# Editing a helical minibinder against a MoaD/ThiS family protein

The starting design is an 83-residue, four-helix minibinder, set against a MoaD/ThiS family protein from an unclassified Halalkaliarchaeum.

Target: MPVEIRLYGRLRDAAGVKSVTRTPPEGTTVSTLLESLGKEYPELAEQLFDDDGTVRNRVIVRKNRTTLDALSVPVDDGDRIAVATQVVGGGHTPPGTGFDQ

Starting design: SDDDLKRVIDNVISFLRRYGLYKKEREFEEIVRNGSGLEGLKAILEFVNKIVEAYPNDPTAVFAHGLIKMLYEMKEEELEEEQ

This is the structural model for those sequences.
């Protein structure tokens, strides 16, 4: 029943590994799997979770080849969970750089 | 089937149309049509890099960038694992 969690970008640096393998209990969701991983890797938890304990909006999670819109989905035997974070900018549109023409 | 690549493409096209960037949309469609494999993903990533550089706060652009970067890195790993 192992599940592979693959980390990309800065999440890989935060955890110090490219992937981890877990055998979670039946009924584990992607969100509870990530919570358990964050307890094991505190620097990863800082990248994954807001102060209220919810997964940050900038986190992208794929279950197998499908990006998840919600993380309360069950984890299945043999799943590959891929996790990355997106670049976050400020609150303003920069001046034009020539791209928009 | 790669539903996430389609999602990147749809998000980029939606972004370009919302900002009226129709010459860039045609350029992007050419990149998508002509590319395959790792090189195709890299070309899309490079195009989206320019978008995020110009519009770093647009949620559609930022999501497309994060996802295409992830897909590119995953494809790199798949090719390395096949060796």
């Amino acid at each position: 029943m192992p599940v592979e969690i693959r980390l990309y970008g800065r999440l890989r640096d935060a955890a110090g590994v490219k992937s981890v393998t877990r055998t979670p209990p039946e009924g584990t969701t992607v969100s509870t799997l990530l919570e358990s991983l964050g307890k094991e890797y505190p620097e990863l938890a800082e990248q994954l979770f807001d102060d209220d304990g919810t997964v940050r909006n900038r986190v992208i999670v794929r279950k197998n080849r499908t990006t998840l819109d919600a993380l309360s989905v069950p984890v299945d035997d043999g799943d590959r969970i891929a996790v990355a974070t997106q670049v976050v900018g400020g609150g303003h549109t920069p001046p034009g750089t020539g791209f928009d023409q | 089937s790669d539903d996430d690549l389609k999602r990147v493409i749809d998000n980029v096209i939606s972004f370009l149309r919302r900002y009226g960037l129709y010459k860039k949309e045609r350029e992007f469609e050419e990149i998508v049509r002509n590319g395959s494999g790792l090189e195709g993903l890299k070309a899309i990533l490079e195009f989206v890099n320019k978008i995020v550089e110009a519009y770093p706060n647009d949620p559609t652009a930022v999501f497309a960038h994060g996802l295409i970067k992830m897909l590119y890195e995953m494809k790199e790993e798949e090719l390395e694992e096949e060796q």

Every structure and every effect on binding here is a model's prediction, not a measurement.

The binder's helix 4 lies across the target's strands, with M70 against I60, R62 and A82 to A84, and M74 against Y8, R62 and A82. Further along, the binder's E77 and E81 pair with the target's R6, and E77 also reaches its R12 and Y8. On helix 1, D2 and D4 form salt bridges to the target's R62, and R7 to its D69. Away from the strands, the binder's L16, L21, K24, F47, K50 and I51 surround F99 in the target's tail.

## F47→V/E53→K

By the model, this mutant is far more likely to bind than the starting design. Both edits are in helix 3, where F47 rests against the target's F99 and E53 grazes its P94. Neither replacement keeps a stable contact, though the binder's S1 gains a backbone hydrogen bond to the target's R65. The contacts do not explain so large a gain, and neither edit can be credited alone. Both go forward in the running best.

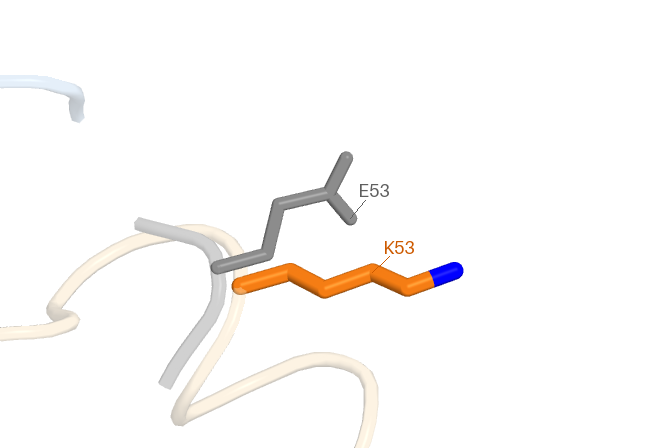
E53→K, with the old side chain gray and the new one orange; target residues, blue in these close-ups, are too distant to appear here. Only one of the repeated predictions is pictured each time, with dashes for its possible hydrogen bonds; only those that persist from model to model count as bonds in the text.

## K50→E/L67→F

Predicted binding becomes less likely, and the pair is dropped. On helix 3, K50 lies against the target's F99, while glutamate does not. On helix 4, L67 sits against the target's I60, whereas phenylalanine only brushes I60, R62 and T67. The binder also loses I51's contact with F99 and R7's salt bridge to D69, so either site could be responsible.

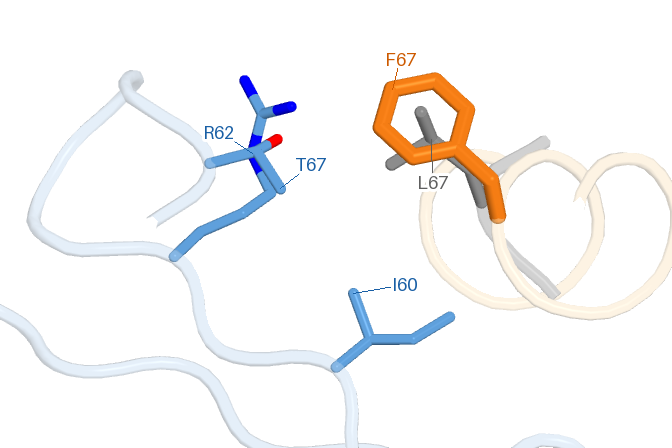
L67→F beside the target's I60, R62 and T67.

## P56→L/E78→P

The model finds this mutant much less likely to bind and cannot place it reliably. The original contacts are faint: the loop residue P56 skims the target's V88 and G89, and E78 its R65. A proline inside helix 4 may distort the main binding helix, though the loop edit could matter too. Neither is kept.

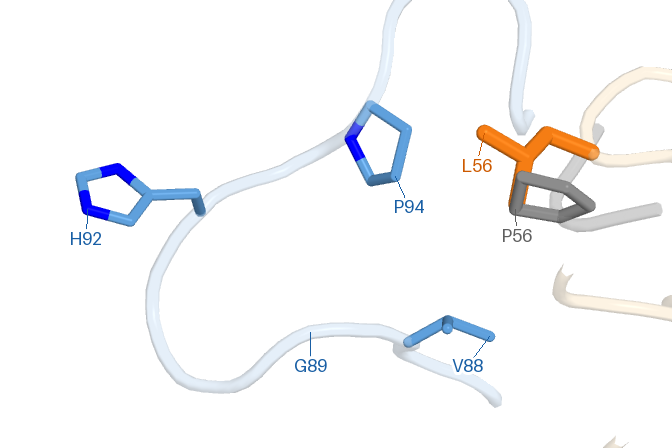
P56→L with the target's V88, G89, H92 and P94.

## M74→E

Glutamate here makes binding more likely in the model, and this mutant becomes the running best. Methionine lies against the target's Y8, R62 and A82, while glutamate forms a salt bridge with R62. Answering that arginine's charge seems worth more than the nonpolar contact. The binder's P56 also gains a backbone hydrogen bond to the target's G89.

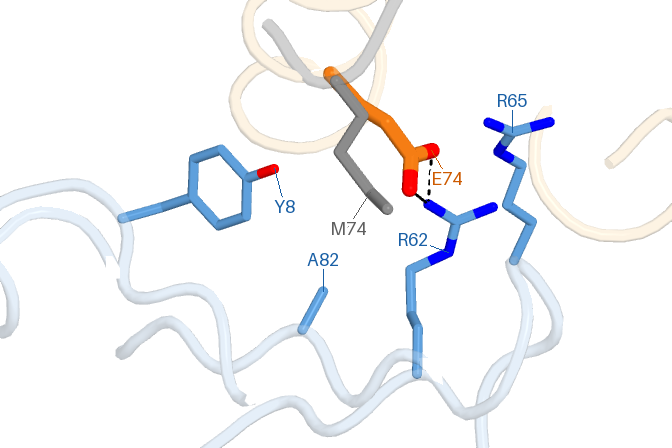
M74→E among the target's Y8, R62, R65 and A82.

## S1→Y/E77→R

This pair is predicted to be far less likely to bind, with no dependable pose, and is discarded. S1 hydrogen-bonds to the backbone of the target's R65, and E77 pairs with the target's R6 and R12 while hydrogen-bonding to Y8. An arginine facing those arginines should be repelled, a plausible cause, although the tyrosine's effect cannot be separated.

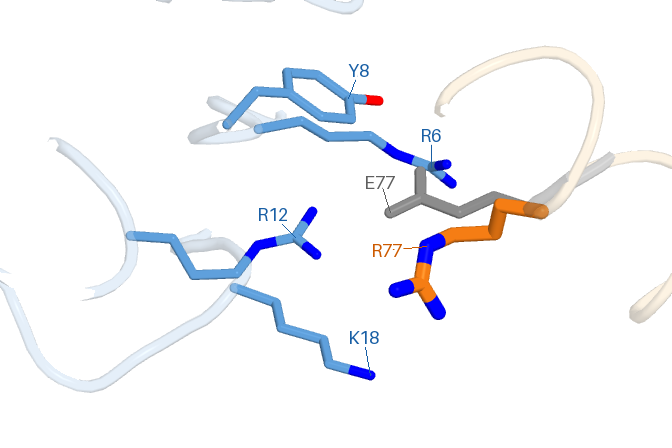
E77→R, laid onto the earlier pose, with the target's R6, Y8, R12 and K18.

## D4→S/E74→R

The modelled likelihood of binding falls steeply, and the binder finds no convincing placement. In the running best, which stands, D4 and E74 both pair with the target's R62, and D4 also hydrogen-bonds to its T67. Removing both acids and adding a positive charge probably turns attraction into repulsion.

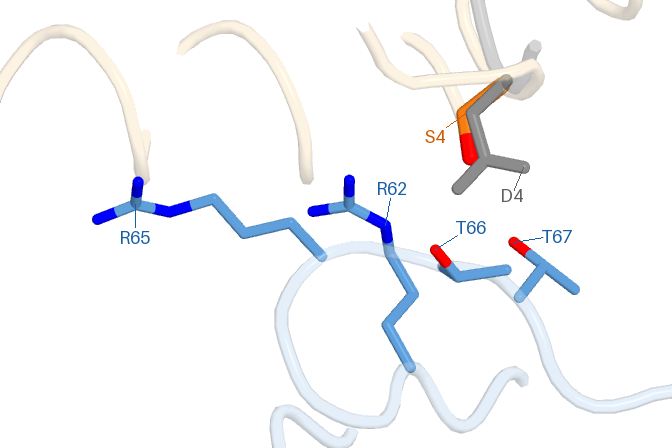
D4→S, laid onto the earlier pose, with the target's R62, R65, T66 and T67.

## L71→I

This mutant is much more likely to bind, by the model, and takes over as the running best. Leucine and isoleucine alike only graze the target's R62 from helix 4, and the visible gain is that the binder's D4 now meets the target's T66. Branching nearer the backbone may adjust how the helices sit, but the contacts do not account for the size of the effect.

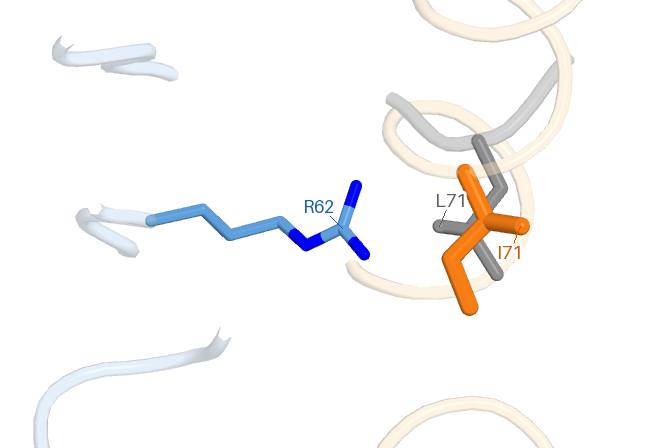
L71→I near the target's R62.

## E74→L

Leucine leaves the binder far less likely to bind in the prediction, and is not kept. E74 pairs with the target's R62 and lies against Y8 and A82, while L74 meets Y8 and F99 in a different pose. The lost salt bridge probably matters. Since methionine here allows the original pose, leucine's branched shape may also fit poorly.

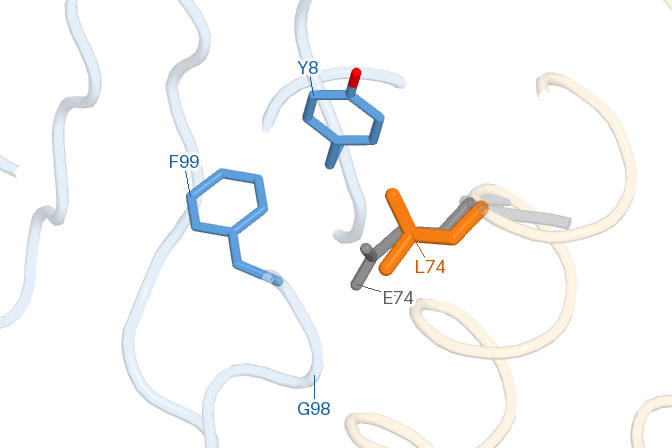
E74→L, with the old binder laid onto the new pose, beside the target's Y8, G98 and F99.

## L21→G/E81→W

Together these make binding less likely, according to the model, and both are dropped. The loop residue L21 loses its contact with the target's F99, and E81 on helix 4 gives up salt bridges to the target's R6 and R80. Neither replacement engages the target, and the binder's E78 slips off the target's R65. The loss cannot be assigned to one edit.

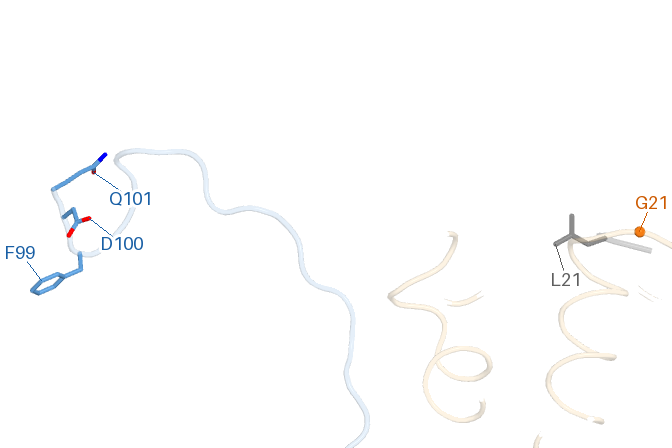
L21→G near the target's F99, D100 and Q101.

## I51→V

The model rates this mutant about as likely to bind as the running best, which stays. Valine still reaches the target's F99 from helix 3, so the extra carbon appears dispensable. The binder's E78 again loses close contact with the target's R65, here without evident cost.

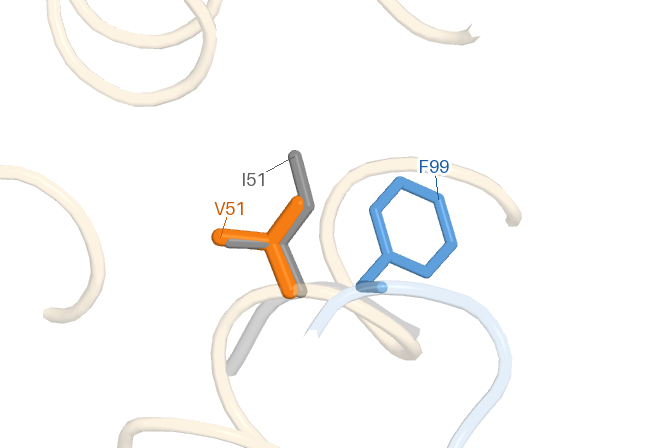
I51→V beside the target's F99.

## L21→Q/K50→Y

The predicted chance of binding is essentially unchanged, and the pair is not adopted. Glutamine leaves the target's F99 and just brushes Q101, while tyrosine takes over lysine's contact with F99. Either this pocket is tolerant or the edits offset each other.

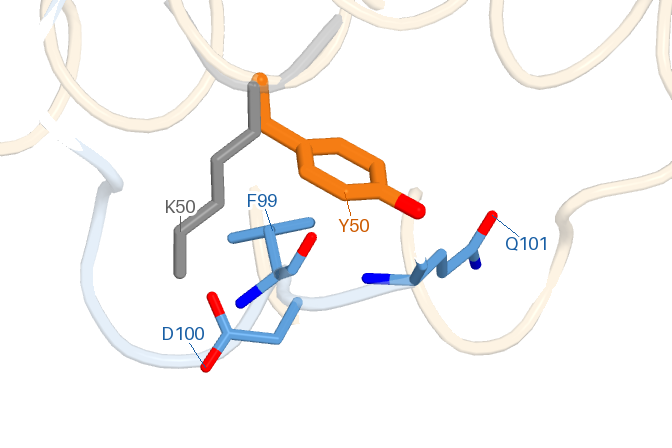
K50→Y, with the old binder laid onto the new pose, near the target's F99, D100 and Q101.

## R7→E

Reversing this charge on helix 1 gives a mutant the model considers less likely to bind. R7 pairs with the target's D69, whereas glutamate holds no contact and would be repelled by that aspartate. The nearby D4 also comes away from the target's T66. This part of the target apparently wants a positive partner, and R7 stays.

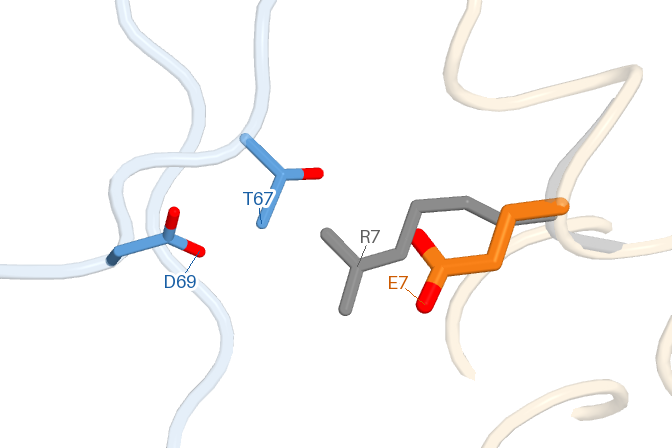
R7→E with the target's T67 and D69.

## E73→D

Binding is predicted to be neither more nor less likely. Both acids lean against the target's Y8 from helix 4, which suggests that this contact does not need the longer side chain. The running best keeps E73.

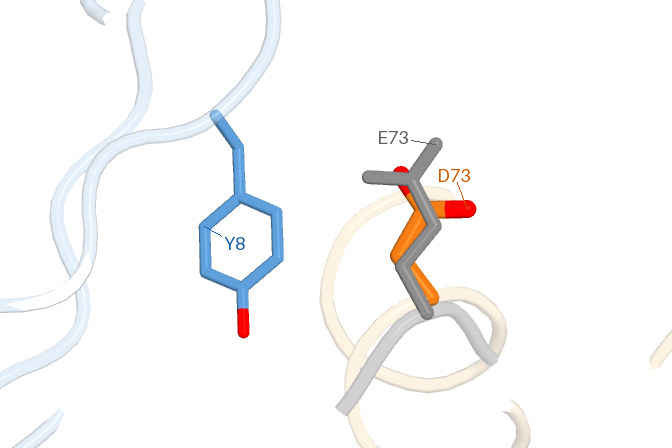
E73→D beside the target's Y8.

## V62→R/E78→D

By the model, this mutant is more likely to bind, and it becomes the running best. The binder's V62 rests against the target's Q86, while arginine only skims Q86, V87 and G89. Further along helix 4, E78 pairs with the target's R65, but D78 reaches both R65 and R80, and the binder's E74 picks up R80 too. The richer charge network is an appealing explanation, though neither edit is tested alone.

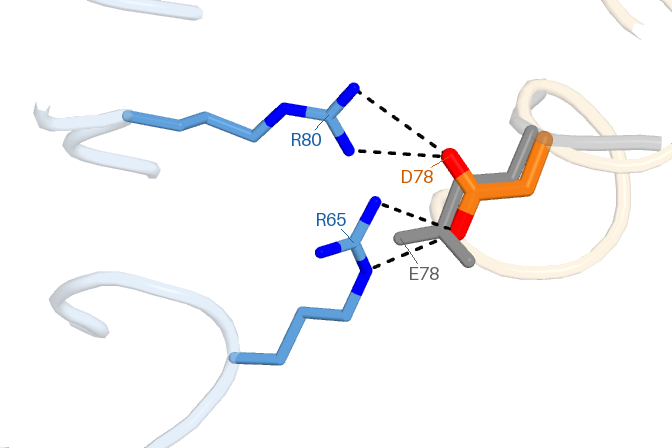
E78→D with the target's R65 and R80.

## E77→Y

With tyrosine, modelled binding is far less likely, so E77 stays. The ring lies against the target's R6, but the salt bridges to R6 and R12 and the hydrogen bond to Y8 are gone. The binder's D78 now pairs with R6, while E74 loses the target's R80. A neutral ring seems a poor substitute for a carboxylate in this basic patch.

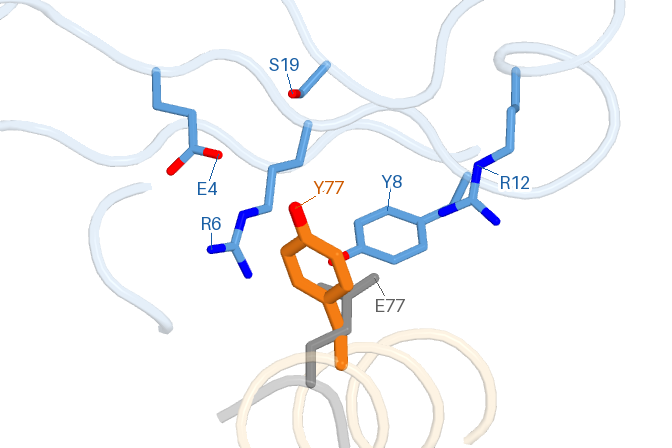
E77→Y among the target's E4, R6, Y8, R12 and S19.

## L67→F/E77→D

The prediction makes this pair less likely to bind, and it is set aside. Aspartate keeps the links to the target's R6, R12 and Y8, and phenylalanine, like leucine, only grazes the target's I60, R62 and T67. Helix 4 gains some contacts, but on helix 1, D4 loosens against the target's T66 and T67, and R7 loses D69. That salt bridge also breaks in the earlier L67→F mutant, hinting that the bulky ring displaces helix 1.

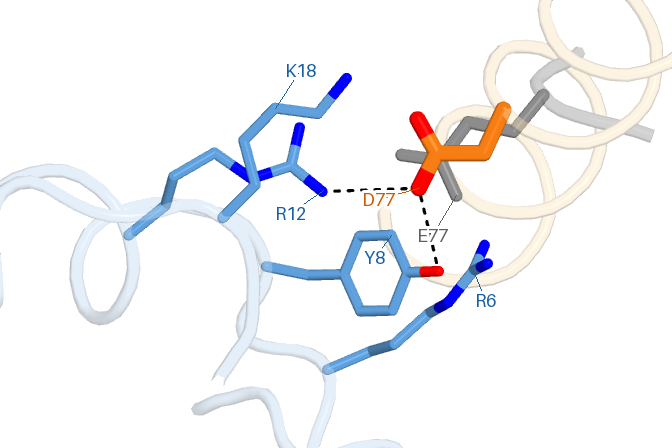
E77→D with the target's R6, Y8, R12 and K18.

## L67→A

Alanine makes the binder much less likely to bind, by the model, and L67 is retained. Leucine's light contacts with the target's I60, R62 and T67 shrink to I60 alone. The binder's R7 and F63 reach the target's T67, but E74 and E81 lose the target's R80, and E74 leaves Y8. Leucine may be a spacer that positions helix 4, doing more than its direct contacts suggest.

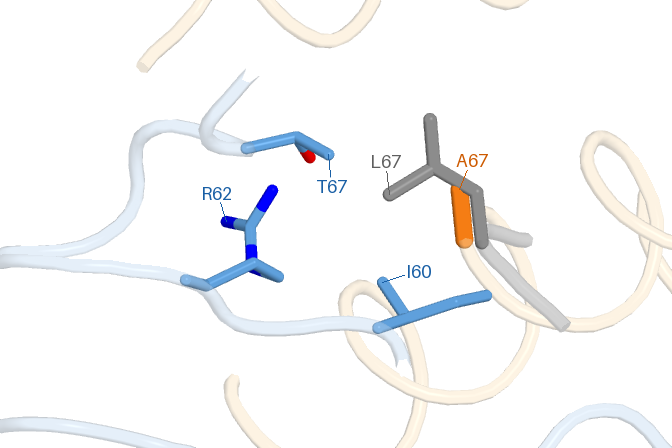
L67→A beside the target's I60, R62 and T67.

## I51→A

The model sees about the same likelihood of binding, so the running best holds. Alanine still touches the target's F99, and the binder's F15 and A54 now meet the ring as well. Neighbours seem able to make up for a smaller side chain here.

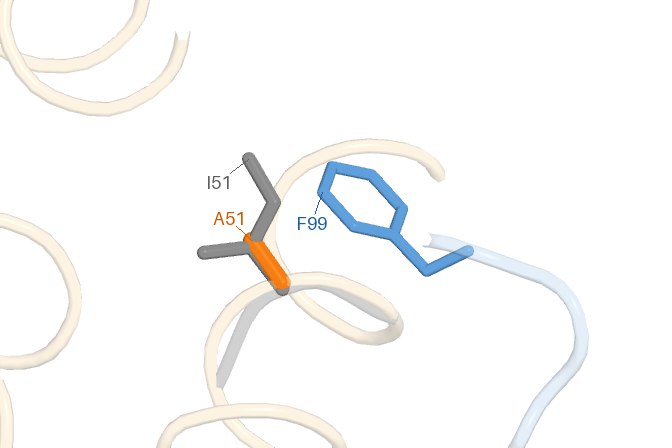
I51→A beside the target's F99.

## E77→D

On its own, this edit leaves predicted binding about as likely as before, and is not taken up. Aspartate keeps the target's R6 and the hydrogen bond to Y8, though it loses R12. Charge appears to matter more than length, which points to phenylalanine as the probable cause of the loss in L67→F/E77→D.

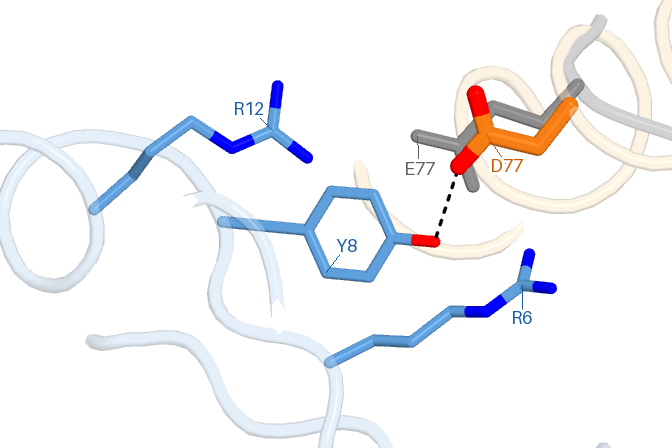
E77→D with the target's R6, Y8 and R12.

## The resulting design

The overall best carries F47→V/E53→K/V62→R/L71→I/M74→E/E78→D. The model places it confidently and finds it far more likely to bind than the starting design.

Final design: SDDDLKRVIDNVISFLRRYGLYKKEREFEEIVRNGSGLEGLKAILEVVNKIVKAYPNDPTARFAHGLIKMIYEEKEEDLEEEQ

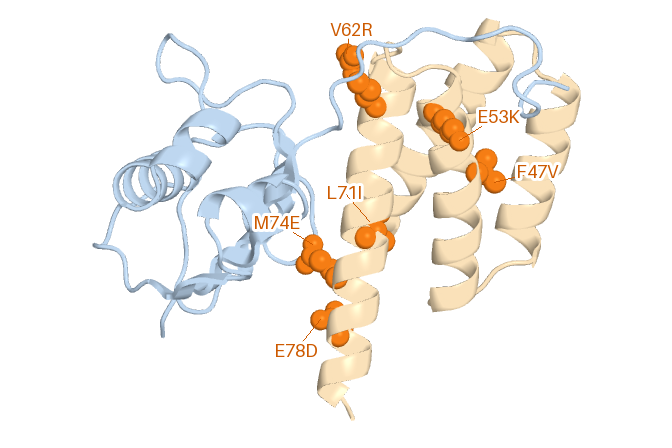
The final complex, with the target pale blue, the binder pale orange and the side chains that differ from the start as orange spheres.

## What this target wants

The predictions favor an acidic face on helix 4, set against the target's R6, R12, R62, R65 and R80. Binder position 74 does best with glutamate, 77 takes either acid, and D78 and E81 extend the network. On helix 1, D4 meets the target's R62 and T67, while position 7 prefers a positive side chain opposite the target's D69.

Beside these charges, the binder's M70 covers the target's strands throughout, although it is never varied. Medium-sized aliphatic residues are favored nearby, with leucine at 67 and isoleucine at 71, even though both make little direct contact. The pocket around the target's F99 looks more forgiving, accepting valine or alanine at binder position 51.

The predictions argue against tyrosine at 77, leucine at 74, an acid at 7, and alanine or probably phenylalanine at 67. Arginine at 74 or 77 and proline within helix 4 also look risky, though each appears only alongside another edit.